# Binding the strand edges of an Hsp20 protein

How can a small protein hold on to the edges of a β-sheet? Backbone hydrogen bonds can pair strand with strand, but nearly any sequence offers those, so side chains must distinguish the site, here a mix of nonpolar and charged residues. The target is an Hsp20/alpha crystallin family protein from Symbiobacterium, and the binder is a 64-residue minibinder.

Target sequence: MTKGHHEPPAQRAGPPVDLVRRGDRLVLLASLPGVKPSDLRVSIVGDRQVLLEGTVAYRHPLPRENLSLNERTYGPFSRTVQLPLPVDAGAVAVSFQDGVLAVDMRVRAEAVRLSWQSKEVWGGDRPR

Starting binder: MKVTNAVYQPGKTVEKEVEVEDDEVALVELPGPTDEDGDPYIVKFYVKKTKDGFTLLYIEFEKL

This is the structural model for those sequences.
């Protein structure tokens, strides 16, 4: 009863993230040390949310009972990141290096995702 | 309508364009990262076209 001040349990706080705006792109950077790529899933929900899901597995050869200090968070995580601009879910690039996931998304312009470009390797090119 | 998905790698970006039919889920596979143990992965993009655009259902990484 007494608390409108219930602190929400961080639903497994999820990885720390940065958002970087670069012209017509948004890049989400997520710090995922110890997460293997096979334990990671990324979704774009609607056009303004990125959902990061995965698992931080305990991979040390000794059992968890041997931890005498435990500051790393193991187990499943889920994090929804709100985007400040709508993105084109059909124009997404990704990298995962050194425990950092980058999700690079084009900011939505209503005409951009409709580009059939007449400029294929052989089509729209003209020398001068 | 086309989707353009890419995997950025050190020194080179690999990208692919595919055409997606309405209500179809398209799977776009690209060479993916190598993890810290040297294991290579592929990246799978699952993209669905809806009447209002595209939805990225999810990106997964599969170990080779």
């Amino acid at each position: 009863m007494t608390k409108g001040h219930h602190e929400p349990p961080a639903q497994r706080a999820g990885p720390p993230v940065d958002l970087v705006r670069r012209g017509d792109r948004l890049v989400l950077l997520a710090s995922l040390p110890g997460v293997k790529p096979s334990d990671l899933r990324v979704s774009i929900v609607g056009d303004r949310q990125v959902l990061l899901e995965g698992t931080v597995a305990y991979r040390h050869p000794l059992p968890r009972e041997n931890l005498s200090l435990n500051e790393r968070t193991y187990g499943p995580f889920s994090r929804t990141v709100q985007l400040p601009l709508p993105v084109d879910a059909g124009a997404v690039a990704v990298s995962f290096q050194d425990g950092v996931l980058a999700v690079d998304m084009r900011v939505r312009a209503e005409a951009v995702r409709l580009s059939w470009q007449s400029k294929e390797v052989w089509g729209g090119d003209r020398p001068r | 309508m086309k989707v353009t998905n890419a995997v950025y790698q050190p020194g080179k970006t690999v990208e692919k364009e595919v055409e997606v039919e309405d209500d179809e889920v398209a799977l776009v596979e690209l060479p993916g990262p190598t993890d810290e143990d040297g294991d290579p992965y592929i990246v799978k993009f699952y993209v669905k076209k809806t009447k209002d655009g595209f939805t990225l259902l999810y990106i997964e990484f599969e170990k080779l």

Every structure and outcome here is computed, and no binding has been measured. Initially, binder strand 1 pairs with the target's G90 to V94, and binder strand 5 with its V42 to I44. Each variant is compared with the working design, the best so far. Swaps are always in the binder.

## 1. L57I

L57, in binder strand 5, hydrogen-bonds through its backbone to target S43. What does isoleucine change?

Prediction: The two designs come out about level, so leucine stays. I57 keeps the bond, as expected for a contact made by the backbone.

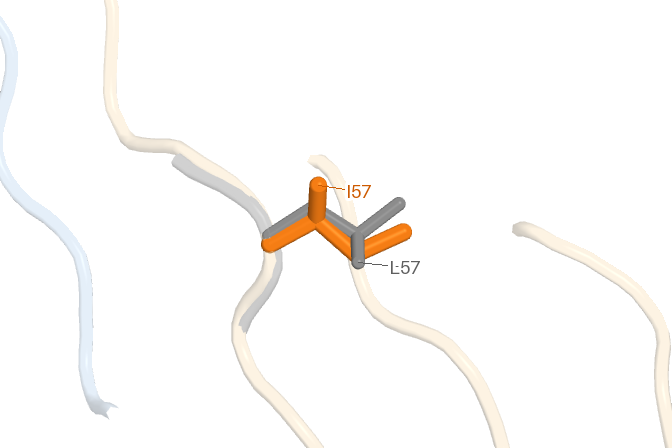
L57I, with no target residue near enough to draw; close-ups show old side chains in gray, new ones in orange and target residues in blue. Each close-up shows one of several predicted models, with close polar atoms joined by dashes; only those that persist from model to model count as bonds in the text.

## 2. A6W/P10T/Y41L

In binder strand 1, A6 pairs with target V92 and V94 and touches A93. The loop residue P10 meets target Q97, and Y41, in strand 4, lies against target P37 and S38. What happens when all three change?

Prediction: The variant comes out far behind, with no reliable placement on the target. Tryptophan may crowd the paired strands, but no single swap can be blamed.

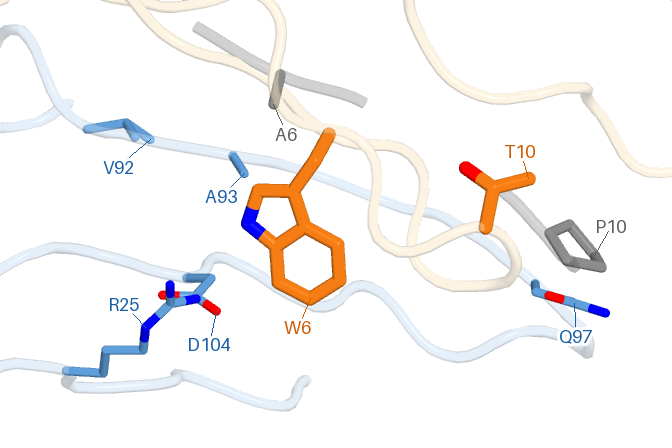
A6W and P10T, with target R25, V92, A93, Q97 and D104.

## 3. F61Y

F61, in binder strand 5, rests against target P37, L40 and F96. How does an added hydroxyl fare?

Prediction: Tyrosine comes out behind, and the binder's position becomes uncertain. These nonpolar neighbors probably offer little to compensate for burying a polar group.

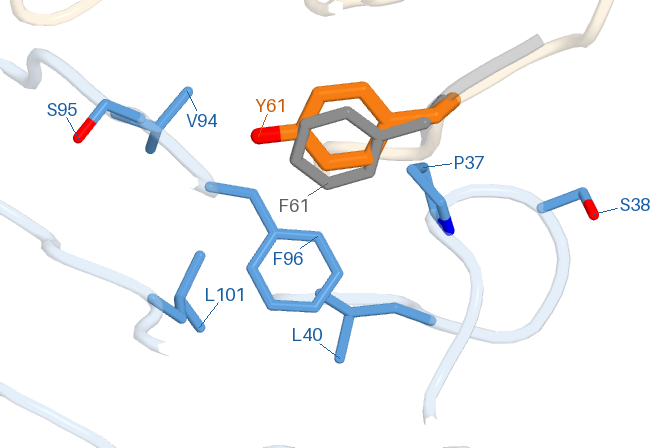
F61Y, with target residues including P37, L40 and F96.

## 4. Y41K

The binder's Y41 covers target P37 and S38. What if lysine takes its place?

Prediction: This variant falls far behind and has no dependable pose. Aromatic rings stack well on proline, and lysine likely loses that fit while bringing positive charge near target K36.

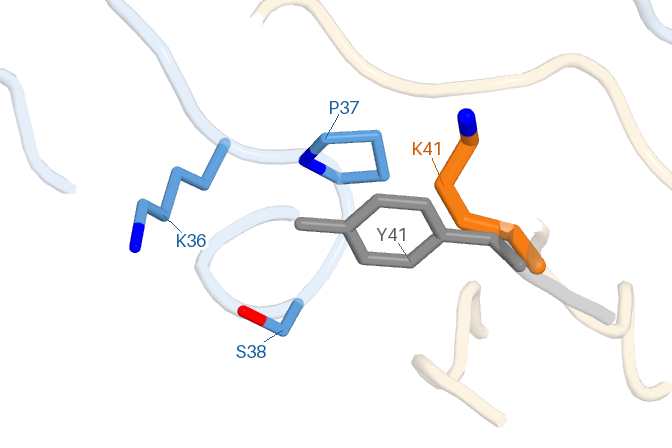
Y41K, with target K36, P37 and S38.

## 5. Y8T

Y8, in binder strand 1, pairs with the backbone of target V94, touches A93 and D104, and hydrogen-bonds to D104. What does threonine do here?

Prediction: It comes out behind. T8 makes no lasting contact, the binder shifts, and its L56 stops pairing with target I44. Threonine is probably too short to reach target D104.

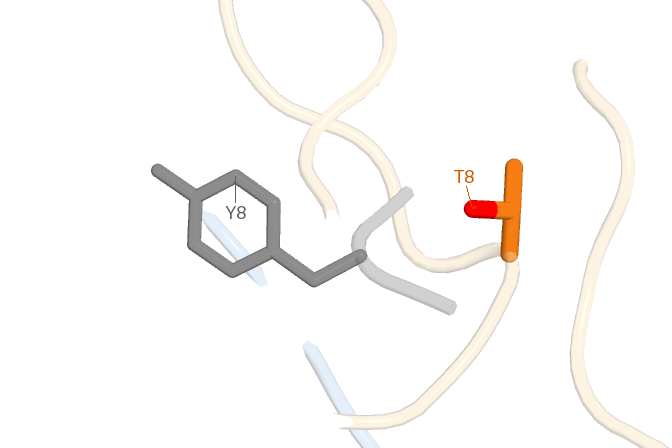
Y8T, with the old binder overlaid on the new pose and no target residue near enough to draw.

## 6. E60V

E60, in binder strand 5, forms a salt bridge with target R41. How does uncharged valine compare?

Prediction: Valine comes out ahead, and E60V enters the working design. V60 packs against target R41. An exposed salt bridge is often worth little, and a nonpolar, strand-favoring residue may serve better beside arginine's hydrocarbon stem.

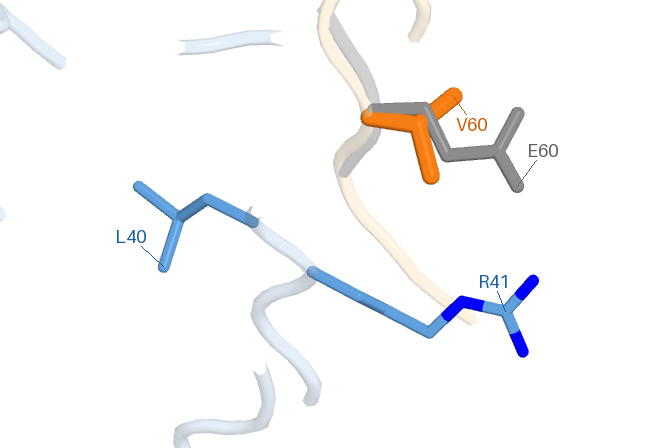
E60V, with target L40 and R41.

## 7. V7R

V7, in binder strand 1, only grazes target V94. What follows from putting arginine there?

Prediction: The swap leaves the variant behind. R7 merely brushes target S95 and Q97, and the pose shifts, with binder K2 replacing T4 as the backbone partner of target G90. Valine may help keep this strand aligned.

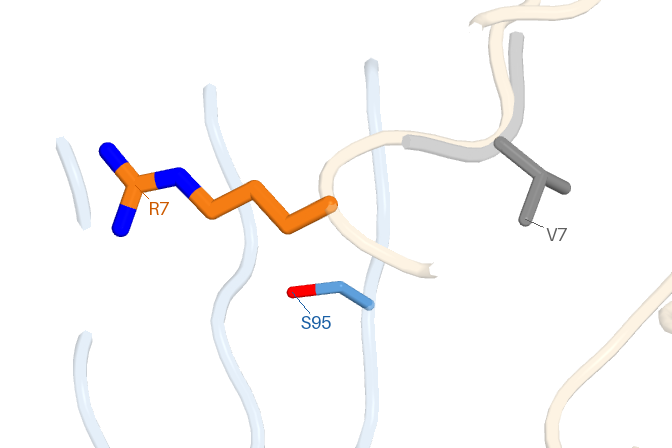
V7R beside target S95, with the old binder overlaid on the new pose.

## 8. I59V

I59, in binder strand 5, pairs with target V42 and packs against V42 and V94. Does one carbon fewer matter?

Prediction: Neither design pulls ahead, and isoleucine remains. V59 loses the packing on target V42 but keeps the pairing and the V94 contact, while binder F45 now reaches target V92. Either branched side chain seems adequate.

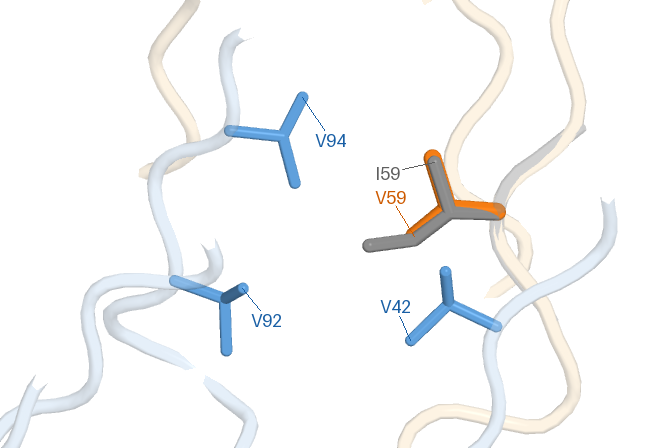
I59V, with target V42, V92 and V94.

## 9. F61I

The binder's F61 sits among target P37, L40 and F96. How does a nonpolar side chain without a ring compare?

Prediction: Isoleucine ends up far behind, with no convincing docked arrangement. Hydrophobicity alone appears insufficient, and the pocket probably needs a ring's breadth and reach.

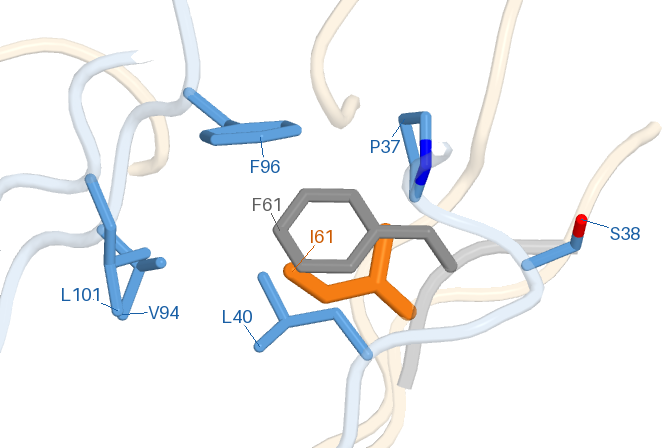
F61I, with target residues including P37, L40 and F96.

## 10. F45L/Y58R/I59F

F45, in binder strand 4, touches target V94. In strand 5, Y58 lies on target R41, while I59 pairs with target V42 and contacts V42 and V94. What do these swaps do together?

Prediction: The combination comes out behind. F59 additionally reaches target L101 and R58 touches target R41 and S43, but L45 has no stable contact. Strand 5 gains backbone bonds, while binder T4 loses its pairing with target G90 and V92. Repacking may favor one edge at the other's expense, though the swaps cannot be judged separately.

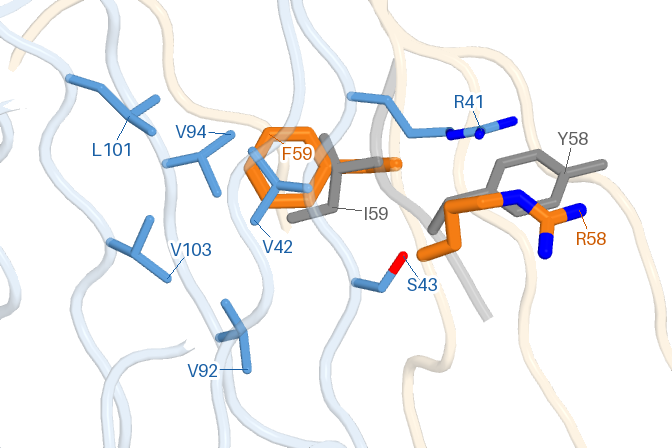
I59F and Y58R, with target residues including R41, V42, S43, V94 and L101.

## 11. F61W

Binder F61 contacts target P37, L40 and F96. What about the larger ring system of tryptophan?

Prediction: The variant comes out ahead and becomes the working design. W61 keeps target P37 and L40 and adds V42, V94 and L101, although the F96 contact drops away. It likely fills more of the hollow between the two edges.

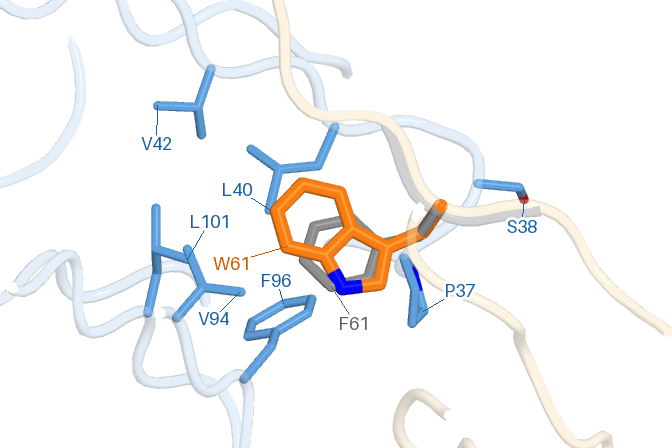
F61W, with target residues including P37, L40, V42, V94 and L101.

## 12. F45H

The binder's F45 packs against target V94. How does histidine, smaller and more polar, fare?

Prediction: Histidine finishes behind. It only skims target V92 and V94, and binder Y8 loses its pairing with V94 and its contact with target A93. A polar ring probably suits these valines poorly.

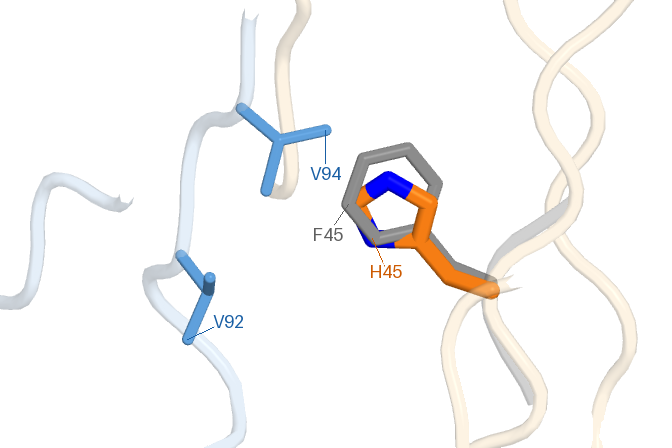
F45H, with target V92 and V94.

## 13. V3F

V3, early in binder strand 1, touches target G90. What does phenylalanine do there?

Prediction: The variant lands far behind, and its placement cannot be trusted. Glycine has no side chain, so the contact is with target backbone, where a bulky ring may not fit.

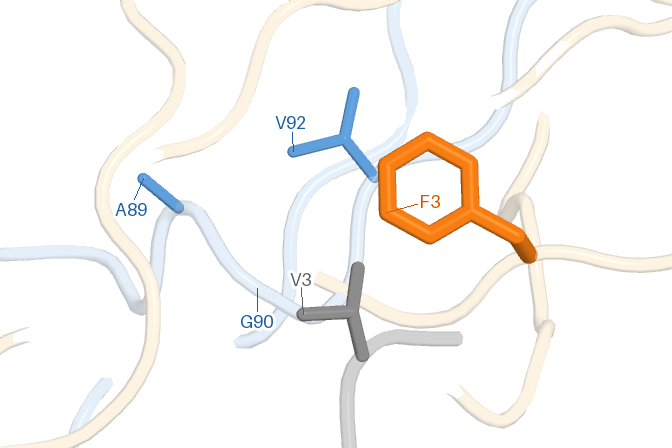
V3F overlaid on the earlier design's pose, with target A89, G90 and V92.

## 14. V60L

Binder V60 leans on target R41. Does leucine make a difference?

Prediction: It is roughly a tie, and valine is kept. L60 makes the same contact, suggesting that nonpolar character matters more here than exact shape.

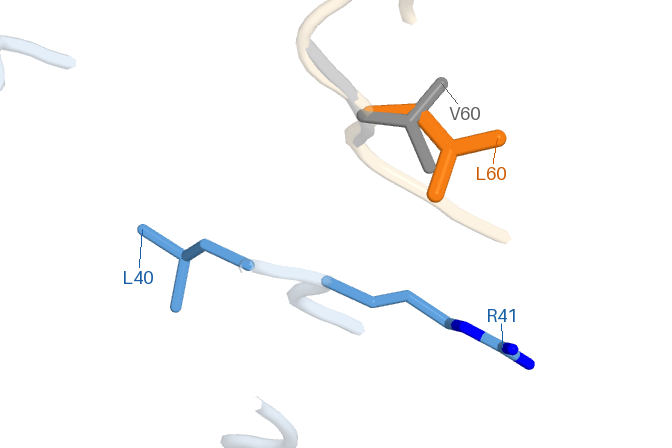
V60L, with target L40 and R41.

## 15. K2I/V3F/L57I

Binder K2 has no consistent target contact, V3 touches target G90, and the backbone of L57 bonds to target S43. How does this combination fare?

Prediction: It comes out far behind, without a credible pose. V3F is the likeliest cause, since it does the same alone, whereas L57I alone changes little in the starting design. The effect of K2I is unknown.

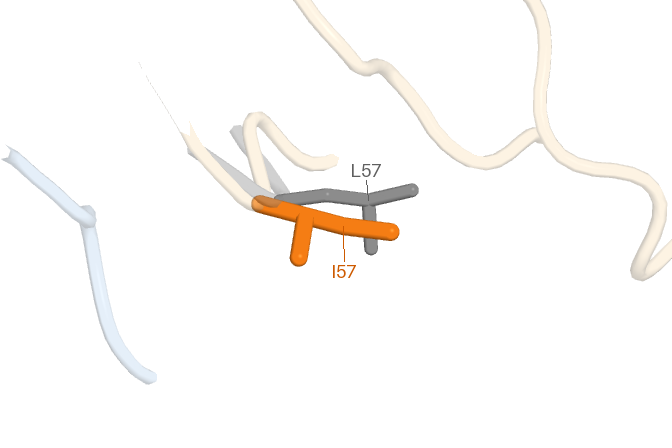
L57I from this combination, with no target residue near enough to draw.

## 16. N5F/Y8R/L56I

In binder strand 1, N5 hydrogen-bonds to the backbone of target V92, while Y8 pairs with target V94, touches A93 and bonds to D104. In strand 5, L56 pairs with and packs against target I44. What is the joint effect?

Prediction: The variant comes out far ahead, and all three swaps are kept. F5 lies on target G90 and V92, and I56 reaches target A89 and V92 as well as I44. R8 keeps the V94 pairing, forms a salt bridge with target D104 and bonds through its backbone to target Q97, despite the like charge of target R25 nearby. Binder W61 regains target F96, while binder F45 leaves target V94. Added nonpolar cover and charge pairing plausibly help, but no swap is tested alone.

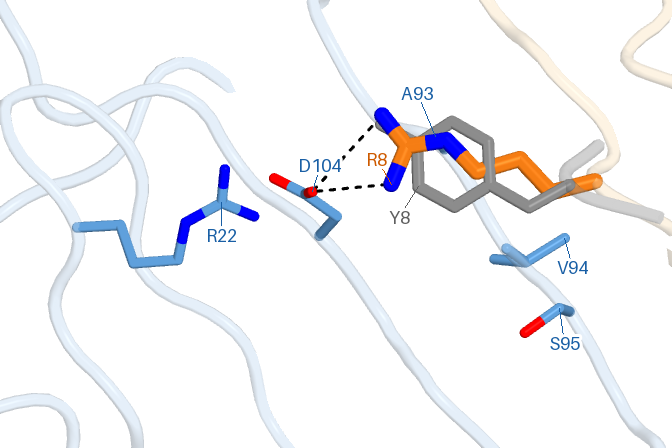
Y8R, with target R22, A93, V94, S95 and D104.

## What this target wants

The best design, N5F/Y8R/L56I/E60V/F61W, comes out far ahead of the start in the prediction, with a confidently modelled interface.

Final binder: MKVTFAVRQPGKTVEKEVEVEDDEVALVELPGPTDEDGDPYIVKFYVKKTKDGFTILYIVWEKL

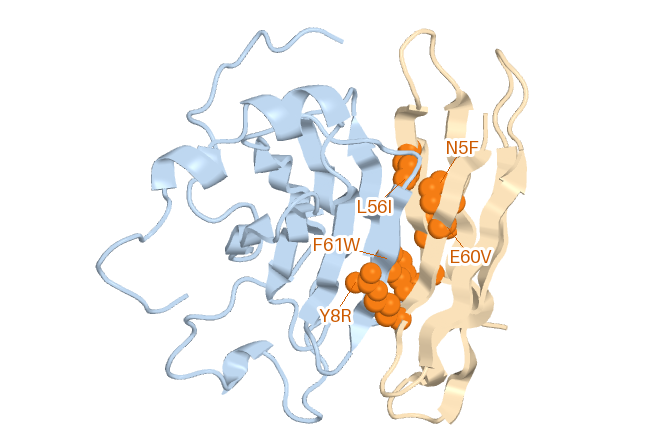
The final complex, with the target in pale blue, the binder in pale orange and side chains that differ from the start as orange spheres.

The predictions favor backbone pairing along both edges: binder positions 4, 6 and 8 with target G90, V92 and V94, and positions 56 and 59 with target I44 and V42. Between them, they favor a large aromatic residue at binder position 61, with tryptophan the best tried. Tyrosine at 41 suits target P37, valine or leucine at 60 suits target R41, and isoleucine or valine serves at 59.

Position 8 appears to need a long side chain that reaches target D104. Arginine there, phenylalanine at 5 and isoleucine at 56 are favored as a set. Binder D35 and D37 also form salt bridges with target K36, though neither is varied.

The predictions disfavor phenylalanine at binder position 3, arginine at 7, threonine at 8, lysine at 41, histidine at 45, and tyrosine or isoleucine at 61.